# Side-chain swaps in an antibody Fv against an ArsR family regulator

The target is an ArsR family transcriptional regulator from Planctomycetia.

Target sequence: MTAAMSQPSEPSDVPGVDACASYLKALADPHRLQIIRALQQGAMSVSDIALLLELEIANASHHLRVLYHAQIVTTHKEGKFVYYDLNPAFLKSKAASSFDFGCCKFDLRNLE

Starting Fv, numbered sequentially along each chain: VH: QVQLQQSRAELARPGASVKMSCKASGYTATYLPMQWVKQRPGQALEWIGYIIPADGETKNNQKFKDKATLTADKSSSTAYMQLSSLTSDDSAVYYCARLFDVNEYWGQGTTLTVSS VL: DIVLTQSPAILSVTPGDSVSLSCRASQSVLKLLHWYQQRSHESPRLLITYAKHLASGIPSRFSGNGSGTDFTLNINSVETEDFGMYFCQQLAYLPSTFGGGTKLEIK

Computed backbone of the complex, before any changes:
Amino acid sequence: MTAAMSQPSEPSDVPGVDACASYLKALADPHRLQIIRALQQGAMSVSDIALLLELEIANASHHLRVLYHAQIVTTHKEGKFVYYDLNPAFLKSKAASSFDFGCCKFDLRNLE
Amino acid sequence: QVQLQQSRAELARPGASVKMSCKASGYTATYLPMQWVKQRPGQALEWIGYIIPADGETKNNQKFKDKATLTADKSSSTAYMQLSSLTSDDSAVYYCARLFDVNEYWGQGTTLTVSS
Amino acid sequence: DIVLTQSPAILSVTPGDSVSLSCRASQSVLKLLHWYQQRSHESPRLLITYAKHLASGIPSRFSGNGSGTDFTLNINSVETEDFGMYFCQQLAYLPSTFGGGTKLEIK
Repeated sequence: MTAAMSQPSEPSDVPGVDACASYLKALADPHRLQIIRALQQGAMSVSDIALLLELEIANASHHLRVLYHAQIVTTHKEGKFVYYDLNPAFLKSKAASSFDFGCCKFDLRNLE
Repeated sequence: QVQLQQSRAELARPGASVKMSCKASGYTATYLPMQWVKQRPGQALEWIGYIIPADGETKNNQKFKDKATLTADKSSSTAYMQLSSLTSDDSAVYYCARLFDVNEYWGQGTTLTVSS
Repeated sequence: DIVLTQSPAILSVTPGDSVSLSCRASQSVLKLLHWYQQRSHESPRLLITYAKHLASGIPSRFSGNGSGTDFTLNINSVETEDFGMYFCQQLAYLPSTFGGGTKLEIK
């Protein structure tokens, strides 16, 4: 399969293997995990994310594109600025540092 | 050039409610959080919560969930905070602030005095 | 909730001294920590974003470092306008929290 299968809107659906692997691949980077944790506080511009990661704007944009393509983040455009935010579908866990994909749950509090 | 202008000082009695405002002028990023912060005289800052003006989403500190209600009017670029069931502990300066790059903007503060 | 512990509570110095202010988090907040200055009767003023990045218009005598749980604000050669309160804020967990502050006062 070249794309993740869309699941029916069942209340307790768990993503299929391909979708789950896609999420894990997108999170397999320290910078992208830091981005996810920061976005729990609200949307951020690419400039703020670049400052957080201590990266050039182009490199920060790359990480955000990886997360966007995996559907982990969404974008908002207002004027000439683009802001990134977490996709609401992944905010089902109530732990402050927890991110829930259905098939797995990440607890970001214990990152070293 | 962005400025946050807060409403004038309030004097209230215990048990009343007040609604204070925070108006943004200049460039407005409605998808960024507008936060509210409490500071009692001589005390540290306490985070109350934030609102995202674009869609009205809020995140509240649990400590304030029954005290503070956050709303926004996107068309007037104004955020509001209503404080209910006032007590003397609610006497403080209240700030609005918007997080944005290295150019974070703070309002001048609204002083609330609750006295019998 | 993440507790931010600032020390010392009061720091008495002479203008020209160099000082370090500490902010310690009860668990890792990565680099999601800001520093603020608040002079008497003023709104907070952003000094440092993301542990180490100097905010716009802030003099280079201010600097920050740290990651995880231990953060430091440094003021090289304190000037008279630097006296006041200093706070840290963490942005890694909801609710966002502030430290109790350090008062920088003239000796």

Every structure and binding outcome here comes from computation, not measurement.

Variant 1. Relative to the starting design, VH Tyr31→Trp strengthens the predicted interaction. In CDR-H1, tyrosine rests against the target's strand residues His76 and Glu78. The larger indole keeps both contacts and reaches target Tyr83, while its backbone hydrogen-bonds to Glu78. Fuller coverage of the strands may explain the gain, though hydrogen bonds also shift elsewhere. This variant becomes the current lead.

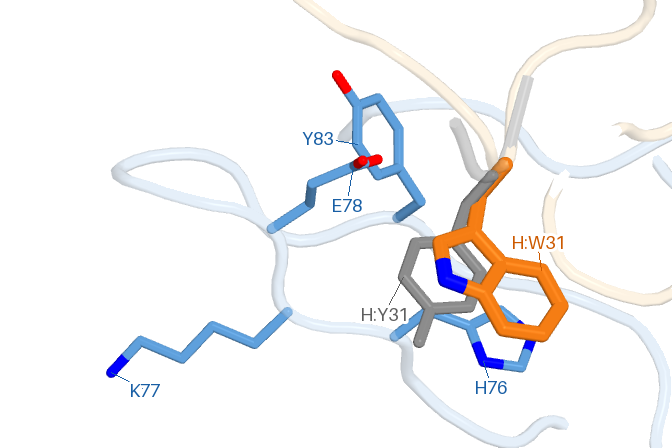
VH Tyr31→Trp, with the old side chain gray, the new one orange, and target His76, Lys77, Glu78 and Tyr83 blue. Throughout, dashed lines are the polar contacts of just the one model drawn; a bond that most other predictions lack is treated as absent in the text.

Variant 2. Predicted binding after VH Leu99→Phe is better than that of the current lead. This CDR-H3 leucine has no lasting target contact, and phenylalanine only grazes target Asp48. However, VH Phe100 and Asp101 now meet target Phe81, and VH Val102 meets target Ser47. The ring may act by repositioning its loop, offsetting contacts lost in CDR-H1 and CDR-H2. The swap is kept.

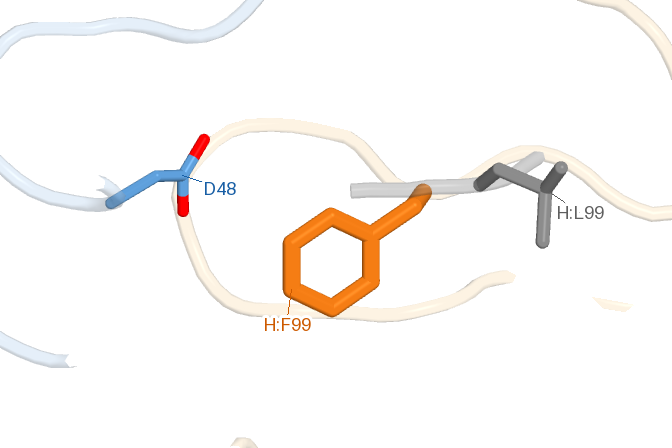
VH Leu99→Phe beside target Asp48.

Variant 3. The modelled interface for VL Tyr50→Leu is likely worse than that of the current lead. The CDR-L2 tyrosine spans target Met44, Asp48, Leu51 and Leu52, whereas leucine reaches only the two leucines. This largely nonpolar patch appears to need a broad ring, so tyrosine stays.

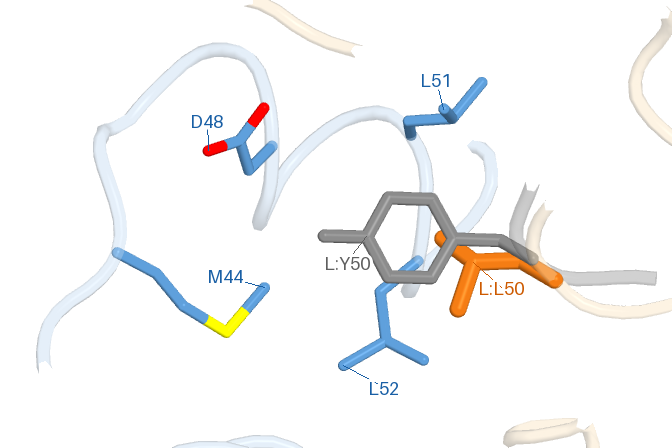
VL Tyr50→Leu with target Met44, Asp48, Leu51 and Leu52.

Variant 4. Relative to the current lead, VH Thr30→Ser makes the predicted interaction neither stronger nor weaker. Both CDR-H1 residues hydrogen-bond to target Glu78 through backbone and hydroxyl, suggesting that threonine's methyl group is dispensable. The swap is not adopted.

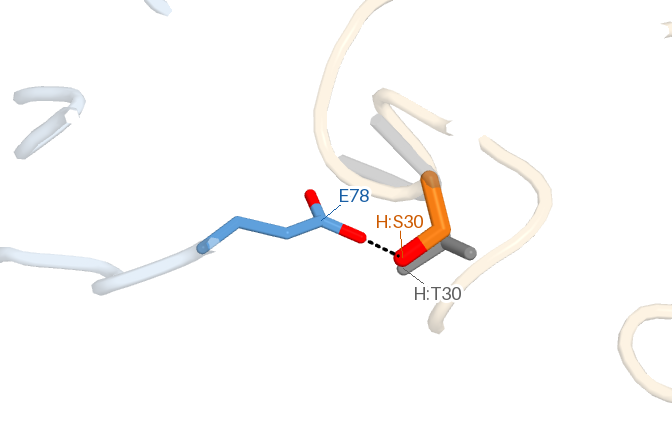
VH Thr30→Ser beside target Glu78.

Variant 5. Predicted binding after VL Leu32→Lys is far worse than that of the current lead. The CDR-L1 leucine sits against the target's helical residues Ala38 and Leu52. The lysine variant cannot be placed reliably on the target, so its contacts are unknown. A plausible cause is the cost of burying a charge at a nonpolar spot near target Arg37. Leucine stays.

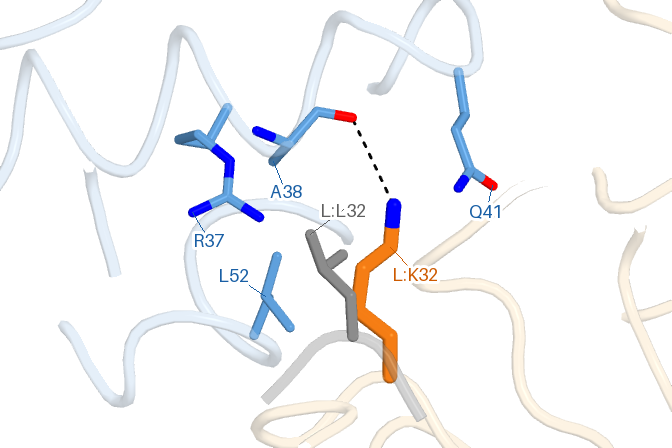
VL Leu32→Lys with target Arg37, Ala38, Gln41 and Leu52.

Variant 6. The modelled interface for VL Lys52→Tyr likely equals that of the current lead. In CDR-L2, tyrosine gives up lysine's salt bridge to target Glu54 but still lies against that residue. It gains a hydrogen bond to the backbone of target Leu51 as VL His53 loses one. These changes may cancel, and the lead is unchanged.

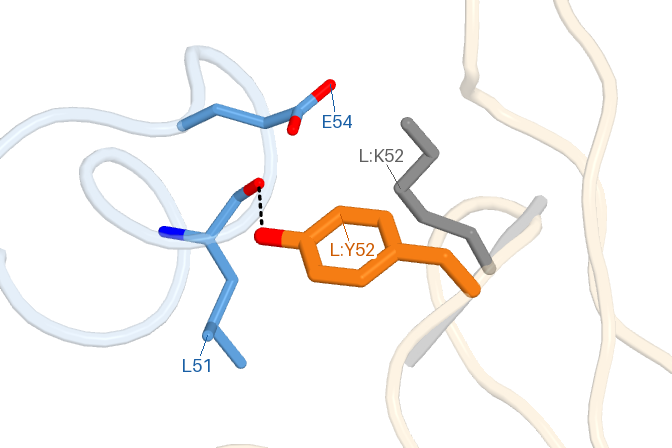
VL Lys52→Tyr with target Leu51 and Glu54.

Variant 7. VH Glu57→Asp leaves the predicted interaction about as strong as the current lead's. The CDR-H2 glutamate only brushes target Lys94, and the shorter aspartate has no persistent contact. With the charge conserved, there is probably little to lose. Glutamate remains.

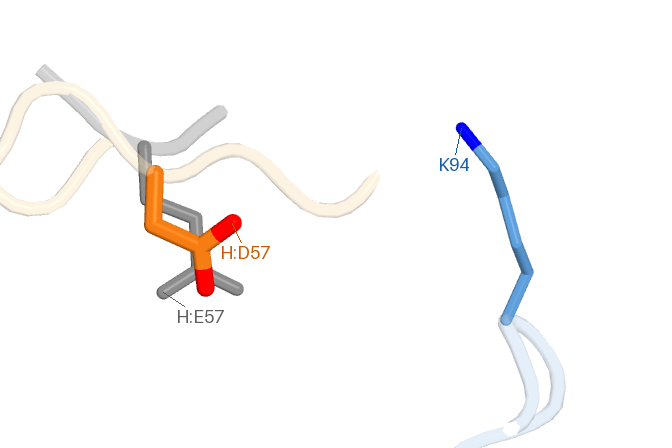
VH Glu57→Asp with target Lys94.

Variant 8. Expected binding after VL Tyr50→Trp is on par with that of the current lead. Like leucine, tryptophan loses the contact with target Asp48, but it retains Met44 along with Leu51 and Leu52. The comparison suggests that aromatic breadth matters more here than touching the aspartate. Tyrosine is retained.

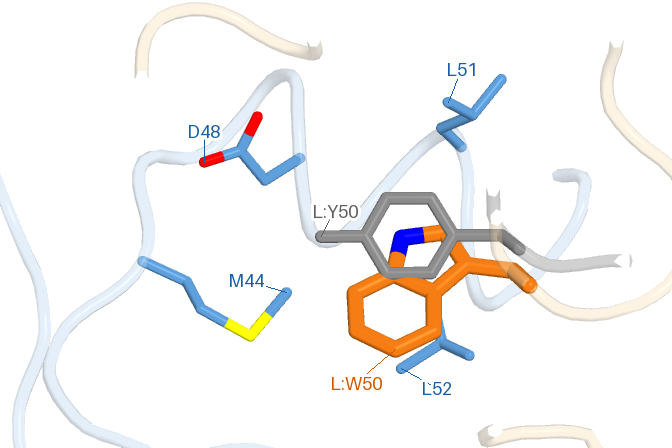
VL Tyr50→Trp with target Met44, Asp48, Leu51 and Leu52.

Variant 9. The computed interface for VL Tyr93→Phe is likely as good as that of the current lead. Removing this CDR-L3 hydroxyl costs a hydrogen bond to target Arg37, but the ring still leans on that arginine and the backbone still bonds to target Gln41. The hydroxyl seems to add little. The swap is set aside.

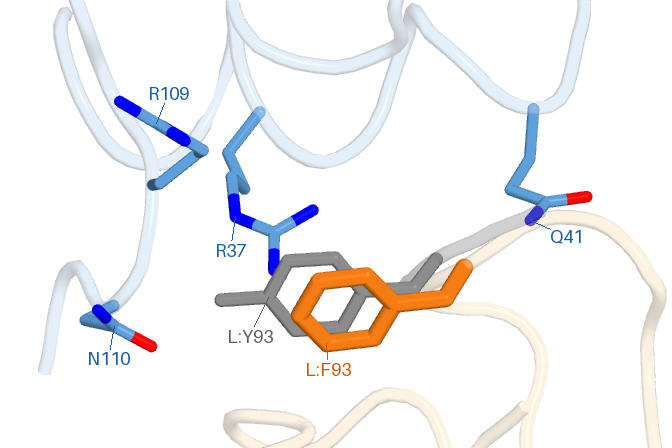
VL Tyr93→Phe with target Arg37, Gln41, Arg109 and Asn110.

Variant 10. Relative to the current lead, VL Leu91→Gln neither strengthens nor weakens the predicted interaction. The CDR-L3 leucine presses against target Gln41 and bonds to it through the backbone, while glutamine makes only glancing contact. The contacts do not explain why this loss is tolerated. Leucine remains.

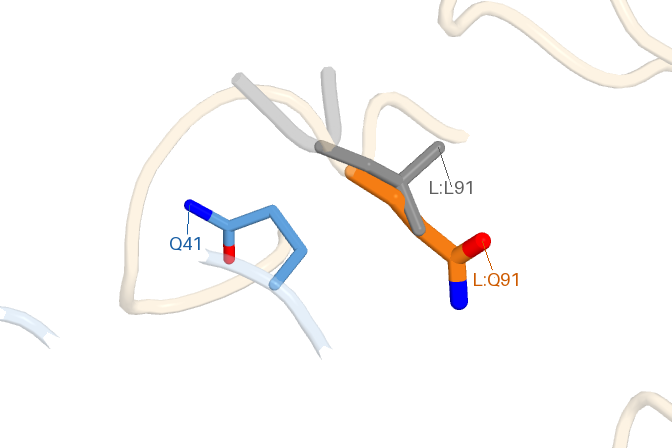
VL Leu91→Gln beside target Gln41.

Variant 11. Predicted binding after VH Phe100→Tyr roughly matches that of the current lead. The CDR-H3 phenylalanine touches the target's strand aromatics Phe81 and Tyr83. Tyrosine keeps only Phe81, which may be the more important partner. The lead is unchanged.

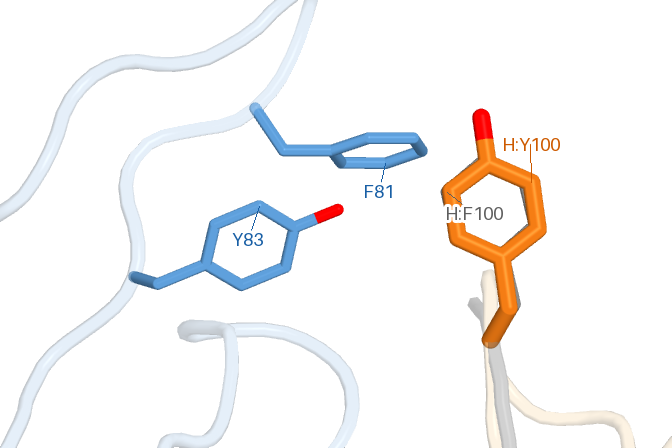
VH Phe100→Tyr with target Phe81 and Tyr83.

Variant 12. The modelled interface for VL Ala92→Gly is likely better than that of the current lead. In CDR-L3, alanine skims target Arg37, Gln40 and Gln41, and glycine skims Arg37, Gln41 and Ala96. VL Leu30 also loses contact with target Glu112. These contacts do not account for the gain, though glycine may permit a more favorable backbone conformation. The swap is carried forward.

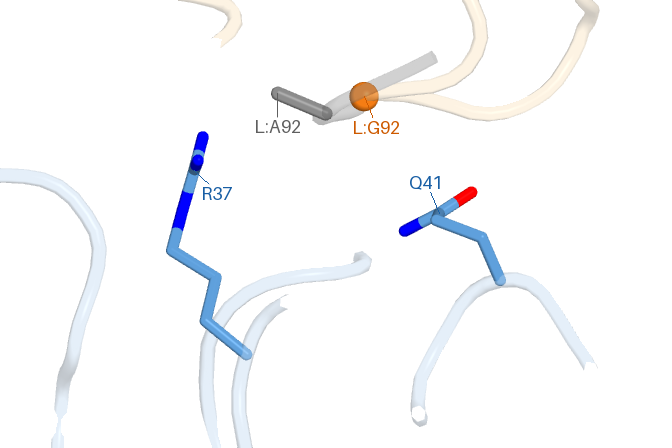
VL Ala92→Gly with target Arg37 and Gln41.

Variant 13. Against the current lead, VL Lys52→Thr makes the predicted interaction neither stronger nor weaker. Threonine loses the salt bridge and scarcely reaches target Glu54. As with tyrosine here, the ion pair appears expendable, perhaps because water competes for both charges. Lysine stays.

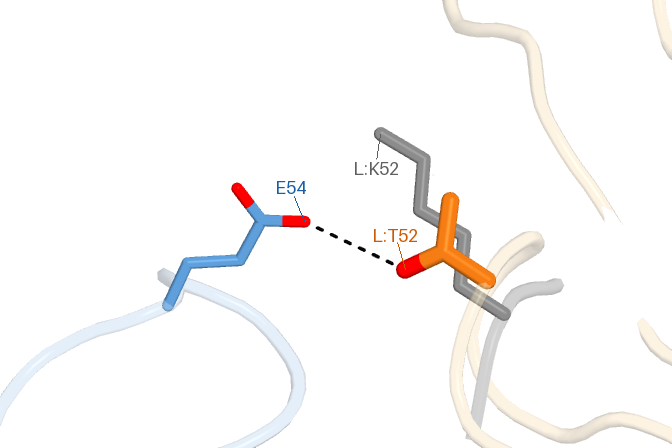
VL Lys52→Thr beside target Glu54.

Variant 14. Computed binding after VH Ala29→Val is on par with that of the current lead. Either CDR-H1 residue makes only marginal contact with target Glu78 and Tyr83, so the extra bulk apparently finds nothing to fill. The swap is not kept.

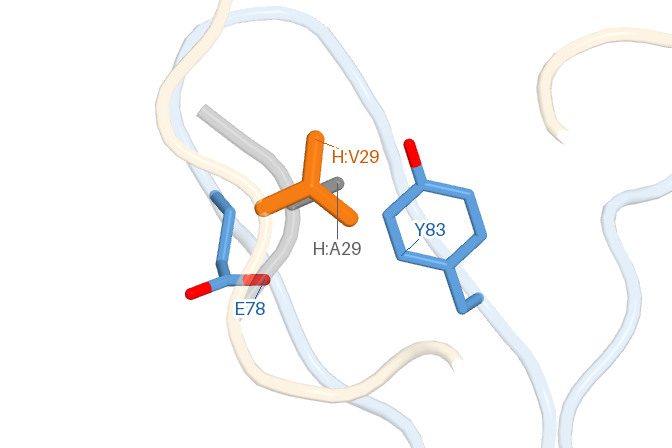
VH Ala29→Val with target Glu78 and Tyr83.

Variant 15. The modelled interface for VL Leu32→Phe is likely worse than that of the current lead. Phenylalanine keeps leucine's contacts with target Ala38 and Leu52, but VL Leu30 trades target Arg37 for Glu112. New hydrogen bonds from VH Asp101 to target Ser47 and Asp48 do not rescue it. Taken with the lysine result, this suggests a site sensitive to shape as well as polarity. Leucine is retained.

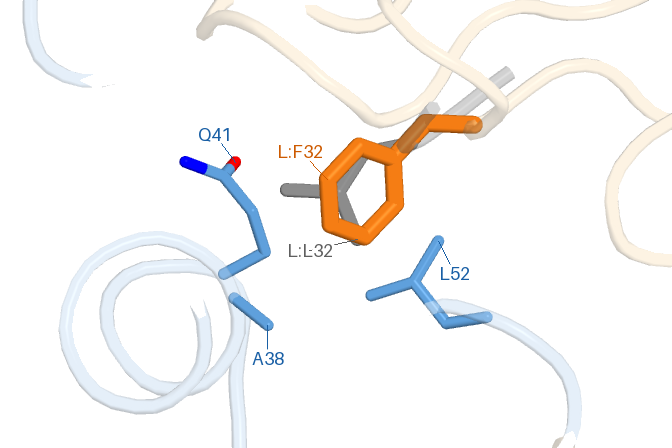
VL Leu32→Phe with target Ala38, Gln41 and Leu52.

Variant 16. Relative to the current lead, VH Val102→Gly makes the predicted interaction stronger. The CDR-H3 valine lies against the target helix at Ser47, Asp48 and Leu51, and glycine replaces that packing with a backbone hydrogen bond to Asp48. VH Trp31, Pro33 and Tyr50 gain contacts with target Tyr83, Ala43 and Gly42, respectively, while VL Tyr50 loses Asp48. Removing the side chain may let VH settle closer. The swap is kept.

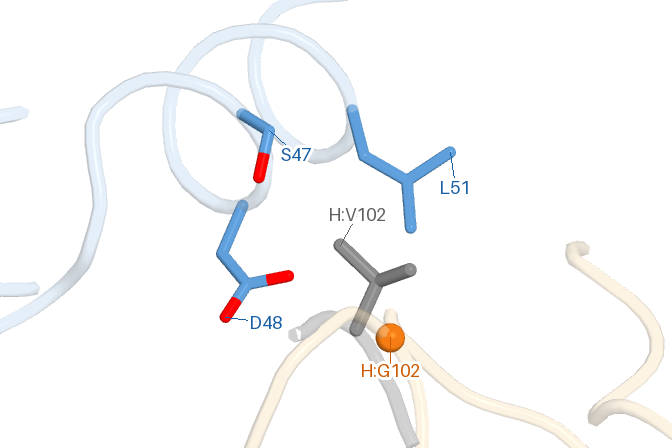
VH Val102→Gly with target Ser47, Asp48 and Leu51.

The best design combines VH Tyr31→Trp/Leu99→Phe/Val102→Gly with VL Ala92→Gly. Its predicted binding is far better than that of the start, and its interface is modelled with moderate confidence.

Final Fv: VH: QVQLQQSRAELARPGASVKMSCKASGYTATWLPMQWVKQRPGQALEWIGYIIPADGETKNNQKFKDKATLTADKSSSTAYMQLSSLTSDDSAVYYCARFFDGNEYWGQGTTLTVSS VL: DIVLTQSPAILSVTPGDSVSLSCRASQSVLKLLHWYQQRSHESPRLLITYAKHLASGIPSRFSGNGSGTDFTLNINSVETEDFGMYFCQQLGYLPSTFGGGTKLEIK

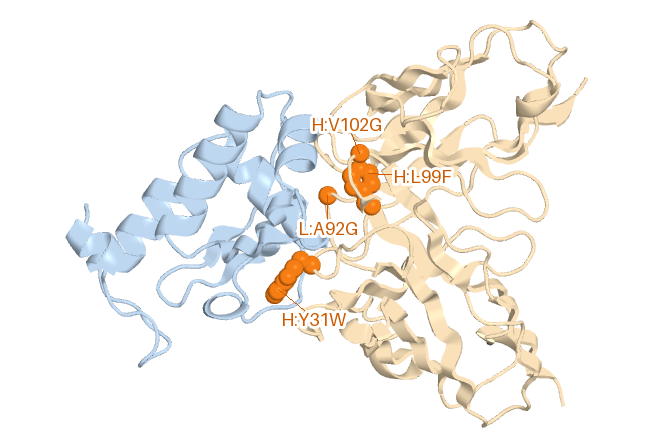
The final complex, with the target pale blue, the binder pale orange and the changed side chains as orange spheres.

On the target's strands, the predictions favor aromatic coverage: tryptophan at VH 31 against His76, Glu78 and Tyr83, and phenylalanine or tyrosine at VH 100 against Phe81. Threonine or serine at VH 30 supplies hydrogen bonds to target Glu78. On the target's helices, they favor leucine at VL 32 against Ala38 and Leu52, and tyrosine or tryptophan at VL 50 over Leu51 and Leu52. Either tyrosine or phenylalanine at VL 93 suits target Arg37.

In the CDR3 loops, the predictions favor phenylalanine at VH 99 and glycine at VH 102 and VL 92. Both glycines end up hydrogen-bonding through their backbones, to target Asp48 and Arg37 respectively, whereas the salt bridge from VL 52 appears optional. The swaps to avoid are leucine in place of the ring at VL 50, phenylalanine at VL 32 and, above all, lysine at VL 32.